The target is the YlxR domain-containing protein from Candidatus Hepatoplasma crinochetorum.

Target sequence: MKNIIRTDILTGKKYQKKELIRIAILKNKETILDNNSSGRGLYFNPKNLNDNKRWNILKFKVEKMGGDFLQISDKLSSFYYQGGNFNDKQQK

Starting binder: MSEKEKILEKRLEEFEGMKPKEGFSEGEGIVLFANKQALRVEEILKEVKKKNKELYKEKIKELKEFLKKVEKNPENFTREDIKNFFRSLLQ

All structures, and all verdicts on whether a swap helps, harms or preserves binding, are computed rather than measured.

With Lys21→Ile in a binder loop, the target is predicted to be engaged worse than by the starting design, which serves as the baseline. Lys21 hydrogen-bonds to the backbone of target Ser78, pairs backbone to backbone with Tyr80, and lies against Tyr80, Tyr81 and Gln82. The variant cannot be placed reliably, but a short, branched isoleucine plausibly lacks the reach and polar tip for this site.

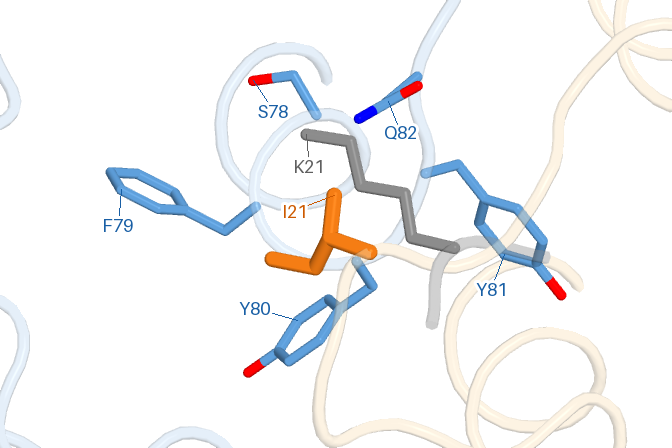
Lys21→Ile beside target Ser78, Tyr80, Tyr81 and Gln82, with the old side chain gray, the new one orange and target residues blue. Dashes in these pictures mark polar contacts in a single prediction; only those that persist from model to model count as bonds in the text.

By the model's reckoning, the Glu71→Lys variant is a weaker binder than the baseline. From helix 3, Glu71 rests against target Asp51 and Asn52 and hydrogen-bonds to the Asn52 backbone. No dependable pose emerges for lysine, which may be unable to replace the carboxylate as a hydrogen-bond acceptor.

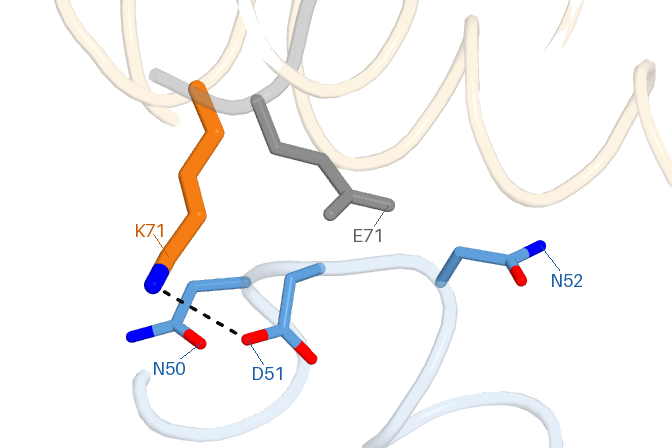
Glu71→Lys near target Asn50, Asp51 and Asn52.

It would seem that Asn35→Asp together with Glu71→Gln leaves predicted affinity lower. Both original residues hydrogen-bond to target Asn52, and binder Asn35, in helix 2, also touches target Trp55. Disturbing this polar patch is a possible cause, though the variant's placement is uncertain and neither swap is isolated.

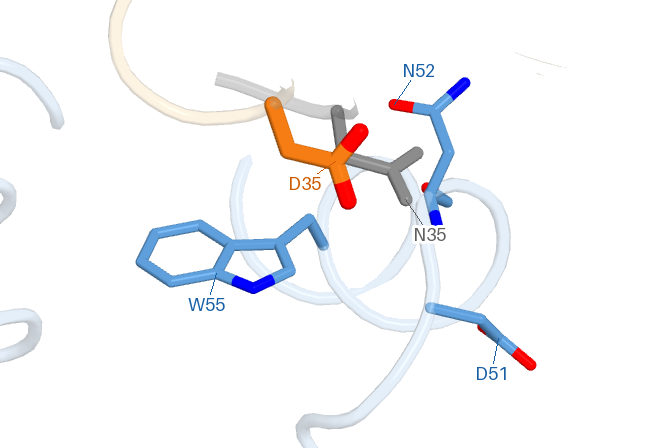
Asn35→Asp near target Asp51, Asn52 and Trp55.

With Pro20→Gly in place, modelled engagement is far worse than the baseline's. This loop proline only grazes target Tyr80, Tyr81 and Gln82, so direct contacts explain little, and the variant finds no convincing pose. Trading a rigid ring for glycine may loosen the loop that presents the neighboring backbone hydrogen bonds.

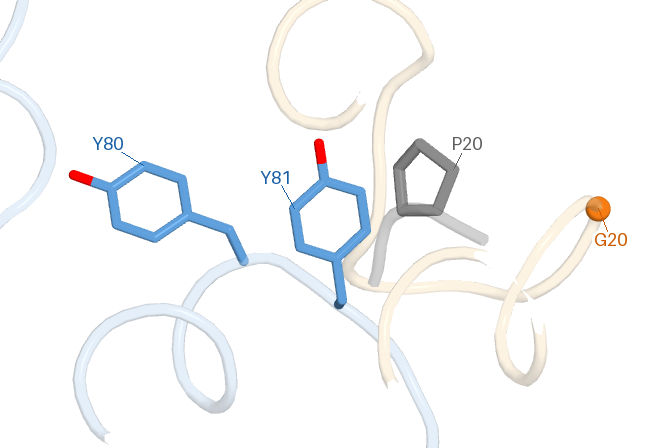
Pro20→Gly near target Tyr80 and Tyr81, with the variant laid onto the earlier design's pose.

The model rates the Gly23→Ala variant a far weaker binder than the baseline. In the same loop, the Gly23 backbone hydrogen-bonds to target Lys47. Alanine yields no trustworthy complex to inspect; perhaps the turn needs a backbone shape that glycine adopts more easily.

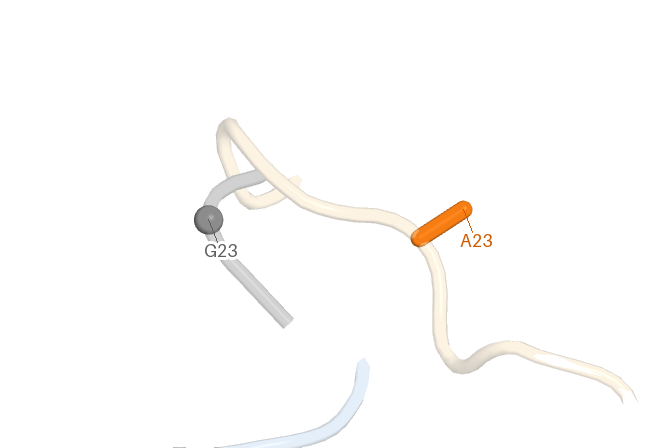
Gly23→Ala, with the variant laid onto the earlier design's pose and no target residue close enough to draw.

Leu32→Phe with Lys36→Leu, both in helix 2, appears to leave computed affinity far higher. Phe32 keeps leucine's contacts with target Trp55, Tyr80 and Tyr81 and extends to Leu76 and Ser77. Leu36 gives up lysine's salt bridge to target Asp74 and hydrogen bond to Ser77, and sits against Trp55, Ser73, Asp74 and Phe86. Elsewhere, binder Arg11 and Glu14 meet target Phe86, and binder Pro20 gains a backbone hydrogen bond to target Gln82. Fuller nonpolar coverage of an aromatic patch probably outweighs the lost polar bonds, though the credit belongs to the pair. Both swaps enter the baseline.

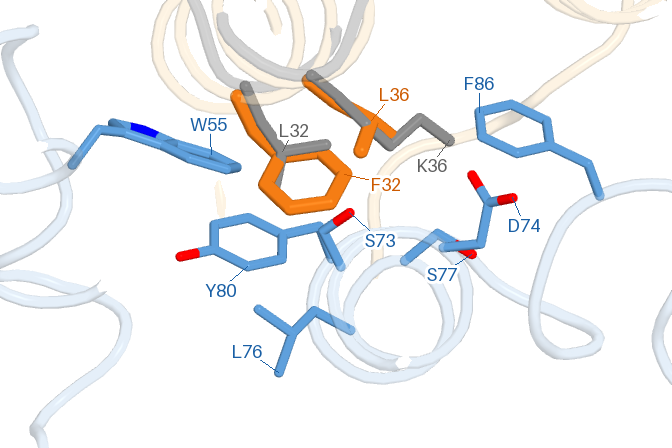
Leu32→Phe and Lys36→Leu among target Trp55, Ser73, Asp74, Leu76, Ser77, Tyr80 and Phe86.

With Leu36→Thr and Arg40→Met in helix 2, the target is expected to be engaged far worse than by the new baseline. Thr36 touches only target Trp55, and Met40 offers no lasting contact in place of the salt bridge to target Asp74. The binder loop also loses hydrogen bonds to target Ser78 and Gln82, and binder Phe32 parts from target Tyr81. The missing charge, threonine's poor fit in a helix, or both could be responsible.

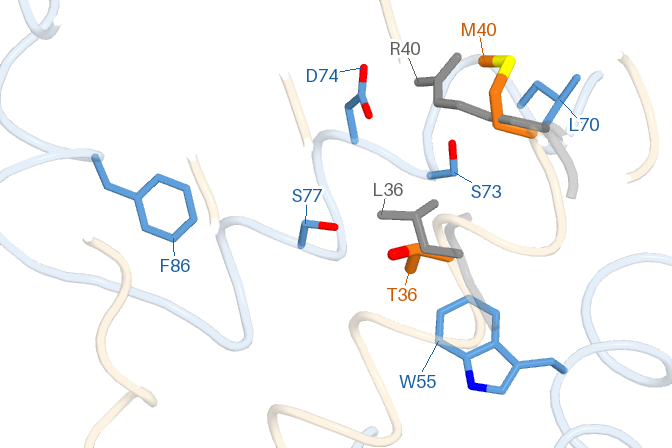
Leu36→Thr and Arg40→Met near target Trp55, Leu70, Ser73 and Asp74.

By the model's reckoning, the Phe32→Asp variant binds far more weakly than the baseline. Aspartate still touches target Trp55 and Tyr80 but no longer reaches Leu76, Ser77 or Tyr81, and binder Gly23 loses its bond to target Lys47. Burying a charge among aromatic rings is probably costly, and new contacts between binder Asn35 and target Asn52 do not compensate.

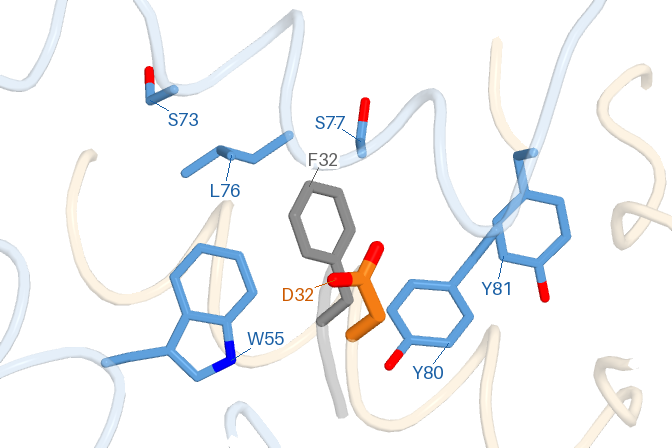
Phe32→Asp among target Trp55, Leu76, Ser77, Tyr80 and Tyr81.

It would seem that Glu14→Asp in helix 1 with Phe33→Tyr in helix 2 leaves predicted affinity about where it was. Both positions lose contact with target Phe86, and Tyr33 merely brushes target Tyr81. Meanwhile, binder Arg11 and Phe15 gain packing against target Asp74 and Ser77, respectively. Either these changes cancel or the lost contacts matter little. The baseline stays.

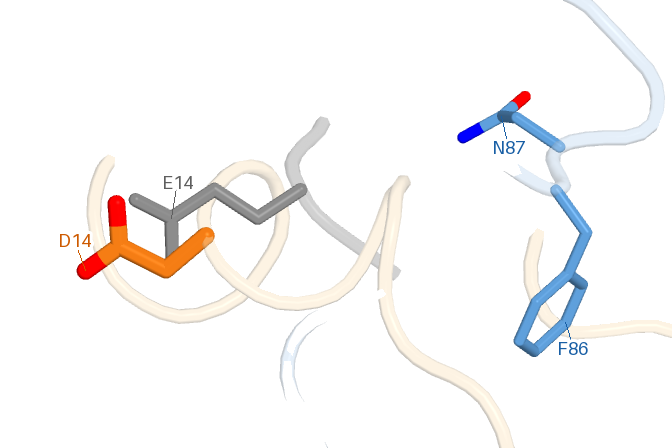
Glu14→Asp near target Phe86 and Asn87.

With Arg11→Met in helix 1, predicted engagement is worse than the baseline's. Arginine forms salt bridges with target Asp74 and Asp88 and leans on Phe86, whereas methionine makes no consistent contact. This acidic part of the target seems to favor a positive charge over a long neutral chain.

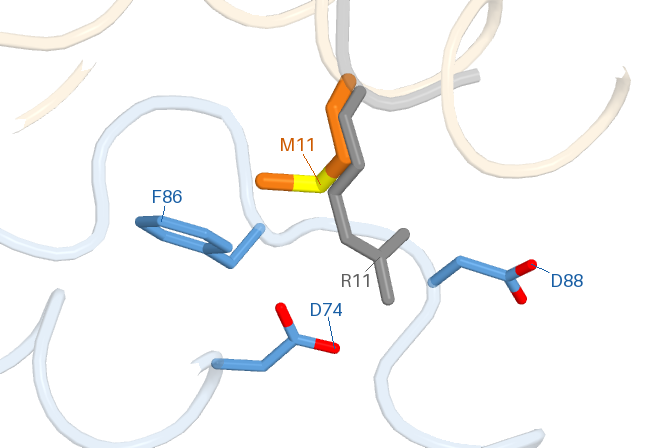
Arg11→Met near target Asp74, Phe86 and Asp88.

The model makes the variant carrying Glu14→Met and Phe32→Trp a far weaker binder than the baseline. Met14 retains target Phe86 and adds Asp74, while Trp32 touches the same residues as phenylalanine. The losses lie in the loop, where binder Pro20 and Lys21 give up contacts with target Gln82. The larger ring might crowd its site and displace the loop, but the contacts hardly explain so large a drop, and either swap could contribute.

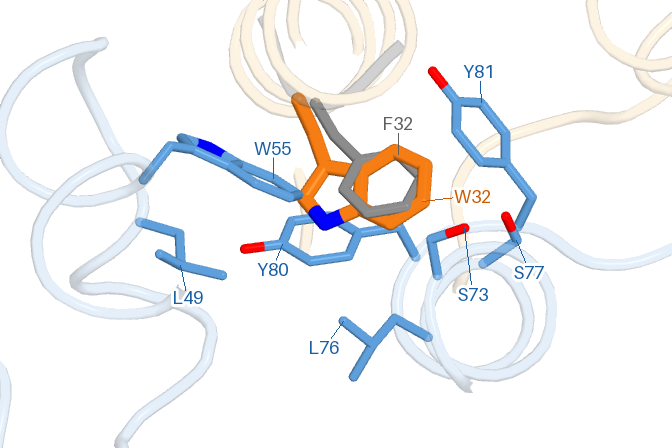
Phe32→Trp among target Trp55, Leu76, Ser77, Tyr80 and Tyr81.

Glu14→Ser appears to leave computed affinity higher. Serine touches target Phe86, as glutamate does, so the differences lie nearby: binder Phe15 gains target Ser77, and binder Met18 gains target Gln82 and Gly83. Against that, binder Arg11 leaves target Phe86 and binder Pro20 loses its bond to target Gln82. A small, uncharged side chain may let helix 1 and the following loop settle more favorably. Ser14 joins the baseline.

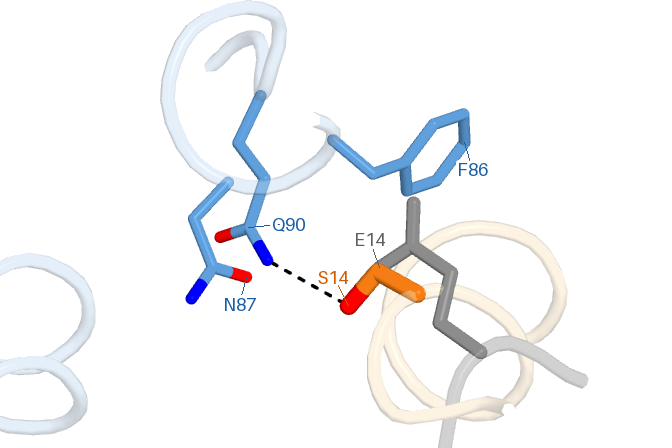
Glu14→Ser near target Phe86, Asn87 and Gln90.

With Leu36→Ala in place, the target is predicted to be engaged about as well as by the baseline, which keeps leucine. Alanine holds on to target Trp55 but loses Ser73. Along the helix, binder Leu39 picks up target Lys59 while binder Glu43 leaves target Leu70. Bulk at position 36 looks dispensable, suggesting that the earlier paired gain owes more to Phe32, or to removing lysine, than to leucine's packing.

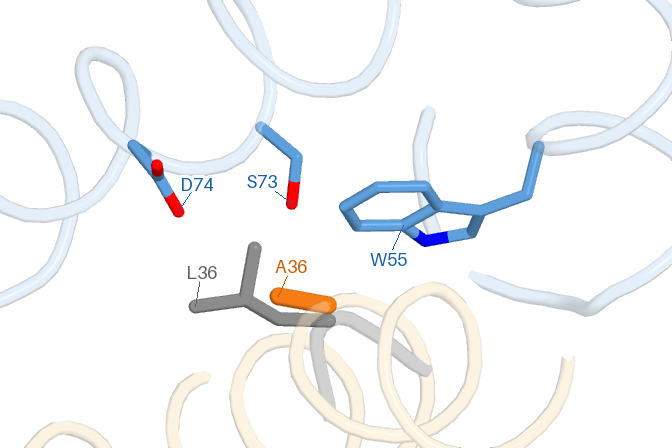
Leu36→Ala near target Trp55, Ser73 and Asp74.

By the model's reckoning, the Leu39→Phe variant is a far weaker binder than the baseline. From helix 2, leucine fits against target Trp55, Phe69 and Leu70; phenylalanine trades Leu70 for Lys59. Farther away, binder Phe15 and Met18 lose their contacts with target Ser77, Gln82 and Gly83. Although hydrophobic, the ring may have a shape that unsettles the rest of the interface.

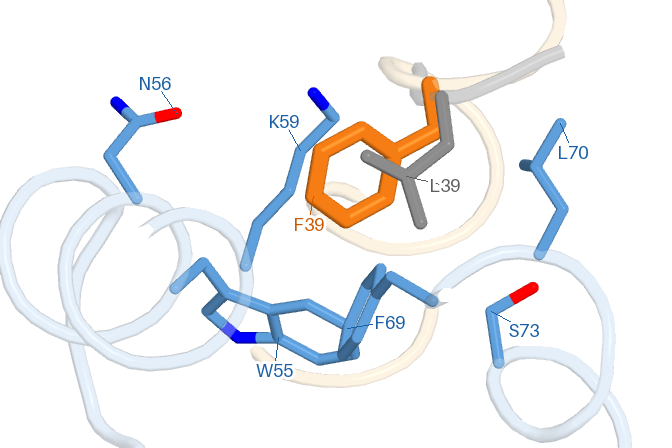
Leu39→Phe near target Trp55, Lys59, Phe69 and Leu70.

It would seem that Met18→Arg leaves modelled affinity roughly unchanged. This loop position stays against target Tyr81 and exchanges packing with Gln82 and Gly83 for a hydrogen bond to the Gln82 backbone. Arginine's long stem plausibly stands in for methionine. The baseline retains Met18.

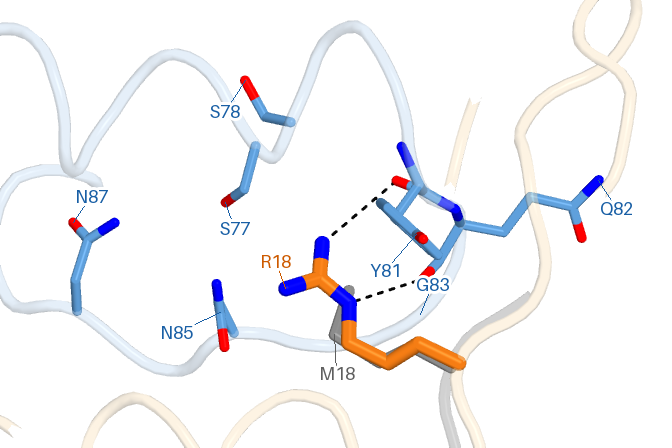
Met18→Arg near target Tyr81, Gln82 and Gly83.

With Lys64→Arg in helix 3, computed engagement about matches the baseline's. Lysine only skims target Asn52 and Asn56, while arginine hydrogen-bonds to Asn52. A bond at the rim may gain little over one to water. The swap is not carried forward.

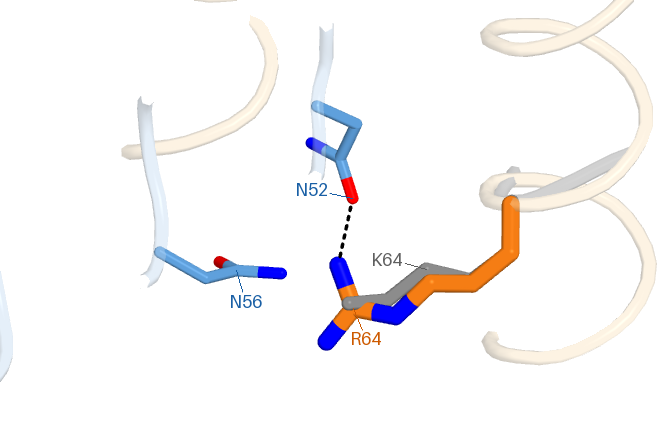
Lys64→Arg near target Asn52 and Asn56.

The model rates the variant with Lys10→Ala and Lys19→Phe a far weaker binder than the baseline. Position 10, in helix 1, has no stable target contact either way. In the loop, Phe19 rests against target Gln82 but lacks the backbone-to-backbone hydrogen bond that Lys19 makes there. The binder shifts and sheds contacts with target Gly83 and Leu70. Disrupted backbone pairing is a plausible cause, though an indirect effect of binder Ala10 cannot be excluded.

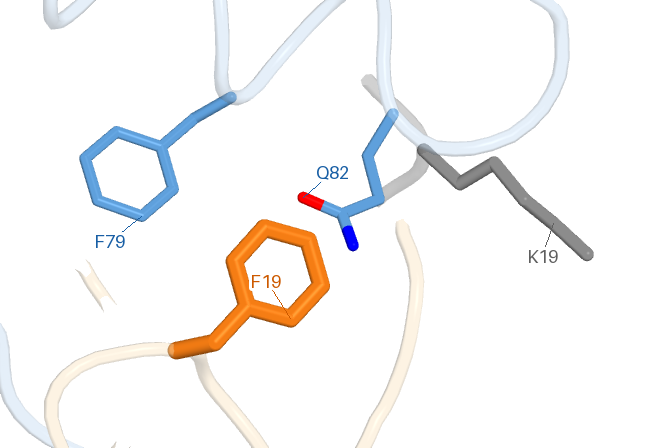
Lys19→Phe near target Phe79 and Gln82, with the old binder laid onto the new pose.

Leu36→Thr with Leu39→Arg appears to leave predicted affinity far lower. Thr36 preserves the contacts with target Trp55 and Ser73. Arg39 keeps target Phe69 and hydrogen-bonds to Asn52, but abandons Trp55 and Leu70, and binder Phe15 and Met18 again lose packing. A charge probably suits this nonpolar patch poorly, yet both variants containing Thr36 fare badly, so threonine may share the blame.

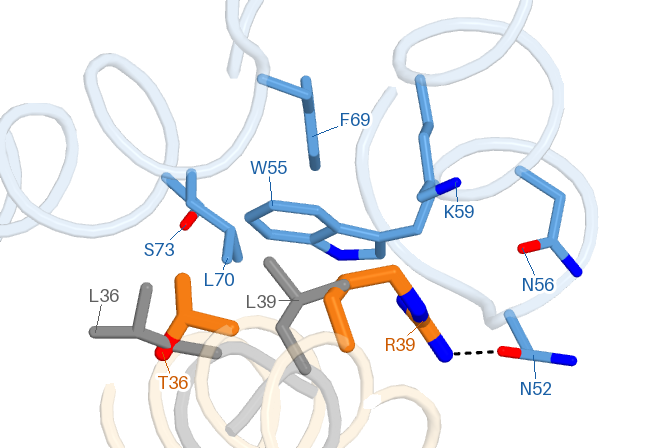
Leu39→Arg and Leu36→Thr near target Asn52, Trp55, Phe69, Leu70 and Ser73.

The best design overall carries Glu14→Ser, Leu32→Phe and Lys36→Leu. It is predicted to bind far better than the start, with a confidently modelled interface.

Final binder: MSEKEKILEKRLESFEGMKPKEGFSEGEGIVFFANLQALRVEEILKEVKKKNKELYKEKIKELKEFLKKVEKNPENFTREDIKNFFRSLLQ

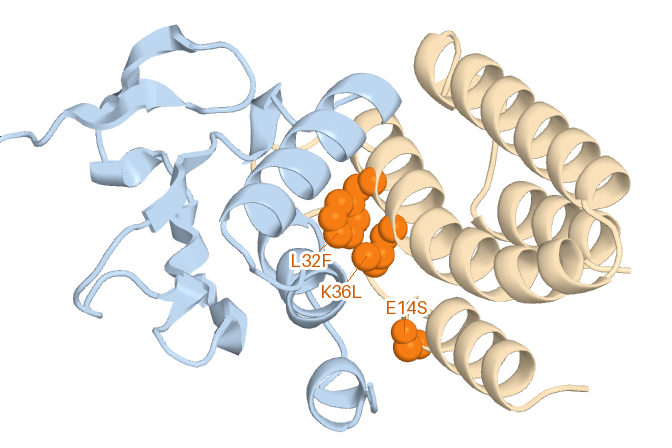
The whole final complex, with the target pale blue, the binder pale orange and side chains that differ from the start as orange spheres.

The predictions favor a closely fitted hydrophobic face on binder helix 2, centered on target Trp55. Phenylalanine at binder position 32 spans the patch formed with target Leu76, Ser77, Tyr80 and Tyr81, and leucine at binder position 39 covers target Phe69 and Leu70. Binder position 36 accepts leucine or alanine. Beside this face, the models favor arginine at binder position 11, and possibly at 40, opposite target Asp74, along with a small, neutral serine at binder position 14.

They also favor a binder loop that keeps Pro20 and Gly23, probably for shape, with Lys19 and Lys21 pairing along the backbone of target Gln82 and Tyr80. Binder position 18 takes methionine or arginine. Binder Asn35 and Glu71 supply the hydrogen bonds to target Asn52, and an extra one from binder position 64 brings no clear gain.

In the binder, the predictions argue against aspartate at 32, phenylalanine at 39, isoleucine at 21, charge reversal at 71, and replacing the loop's Pro20 or Gly23. Tryptophan at 32, threonine at 36, arginine at 39 and phenylalanine at 19 are also suspect, although each appears only alongside another swap.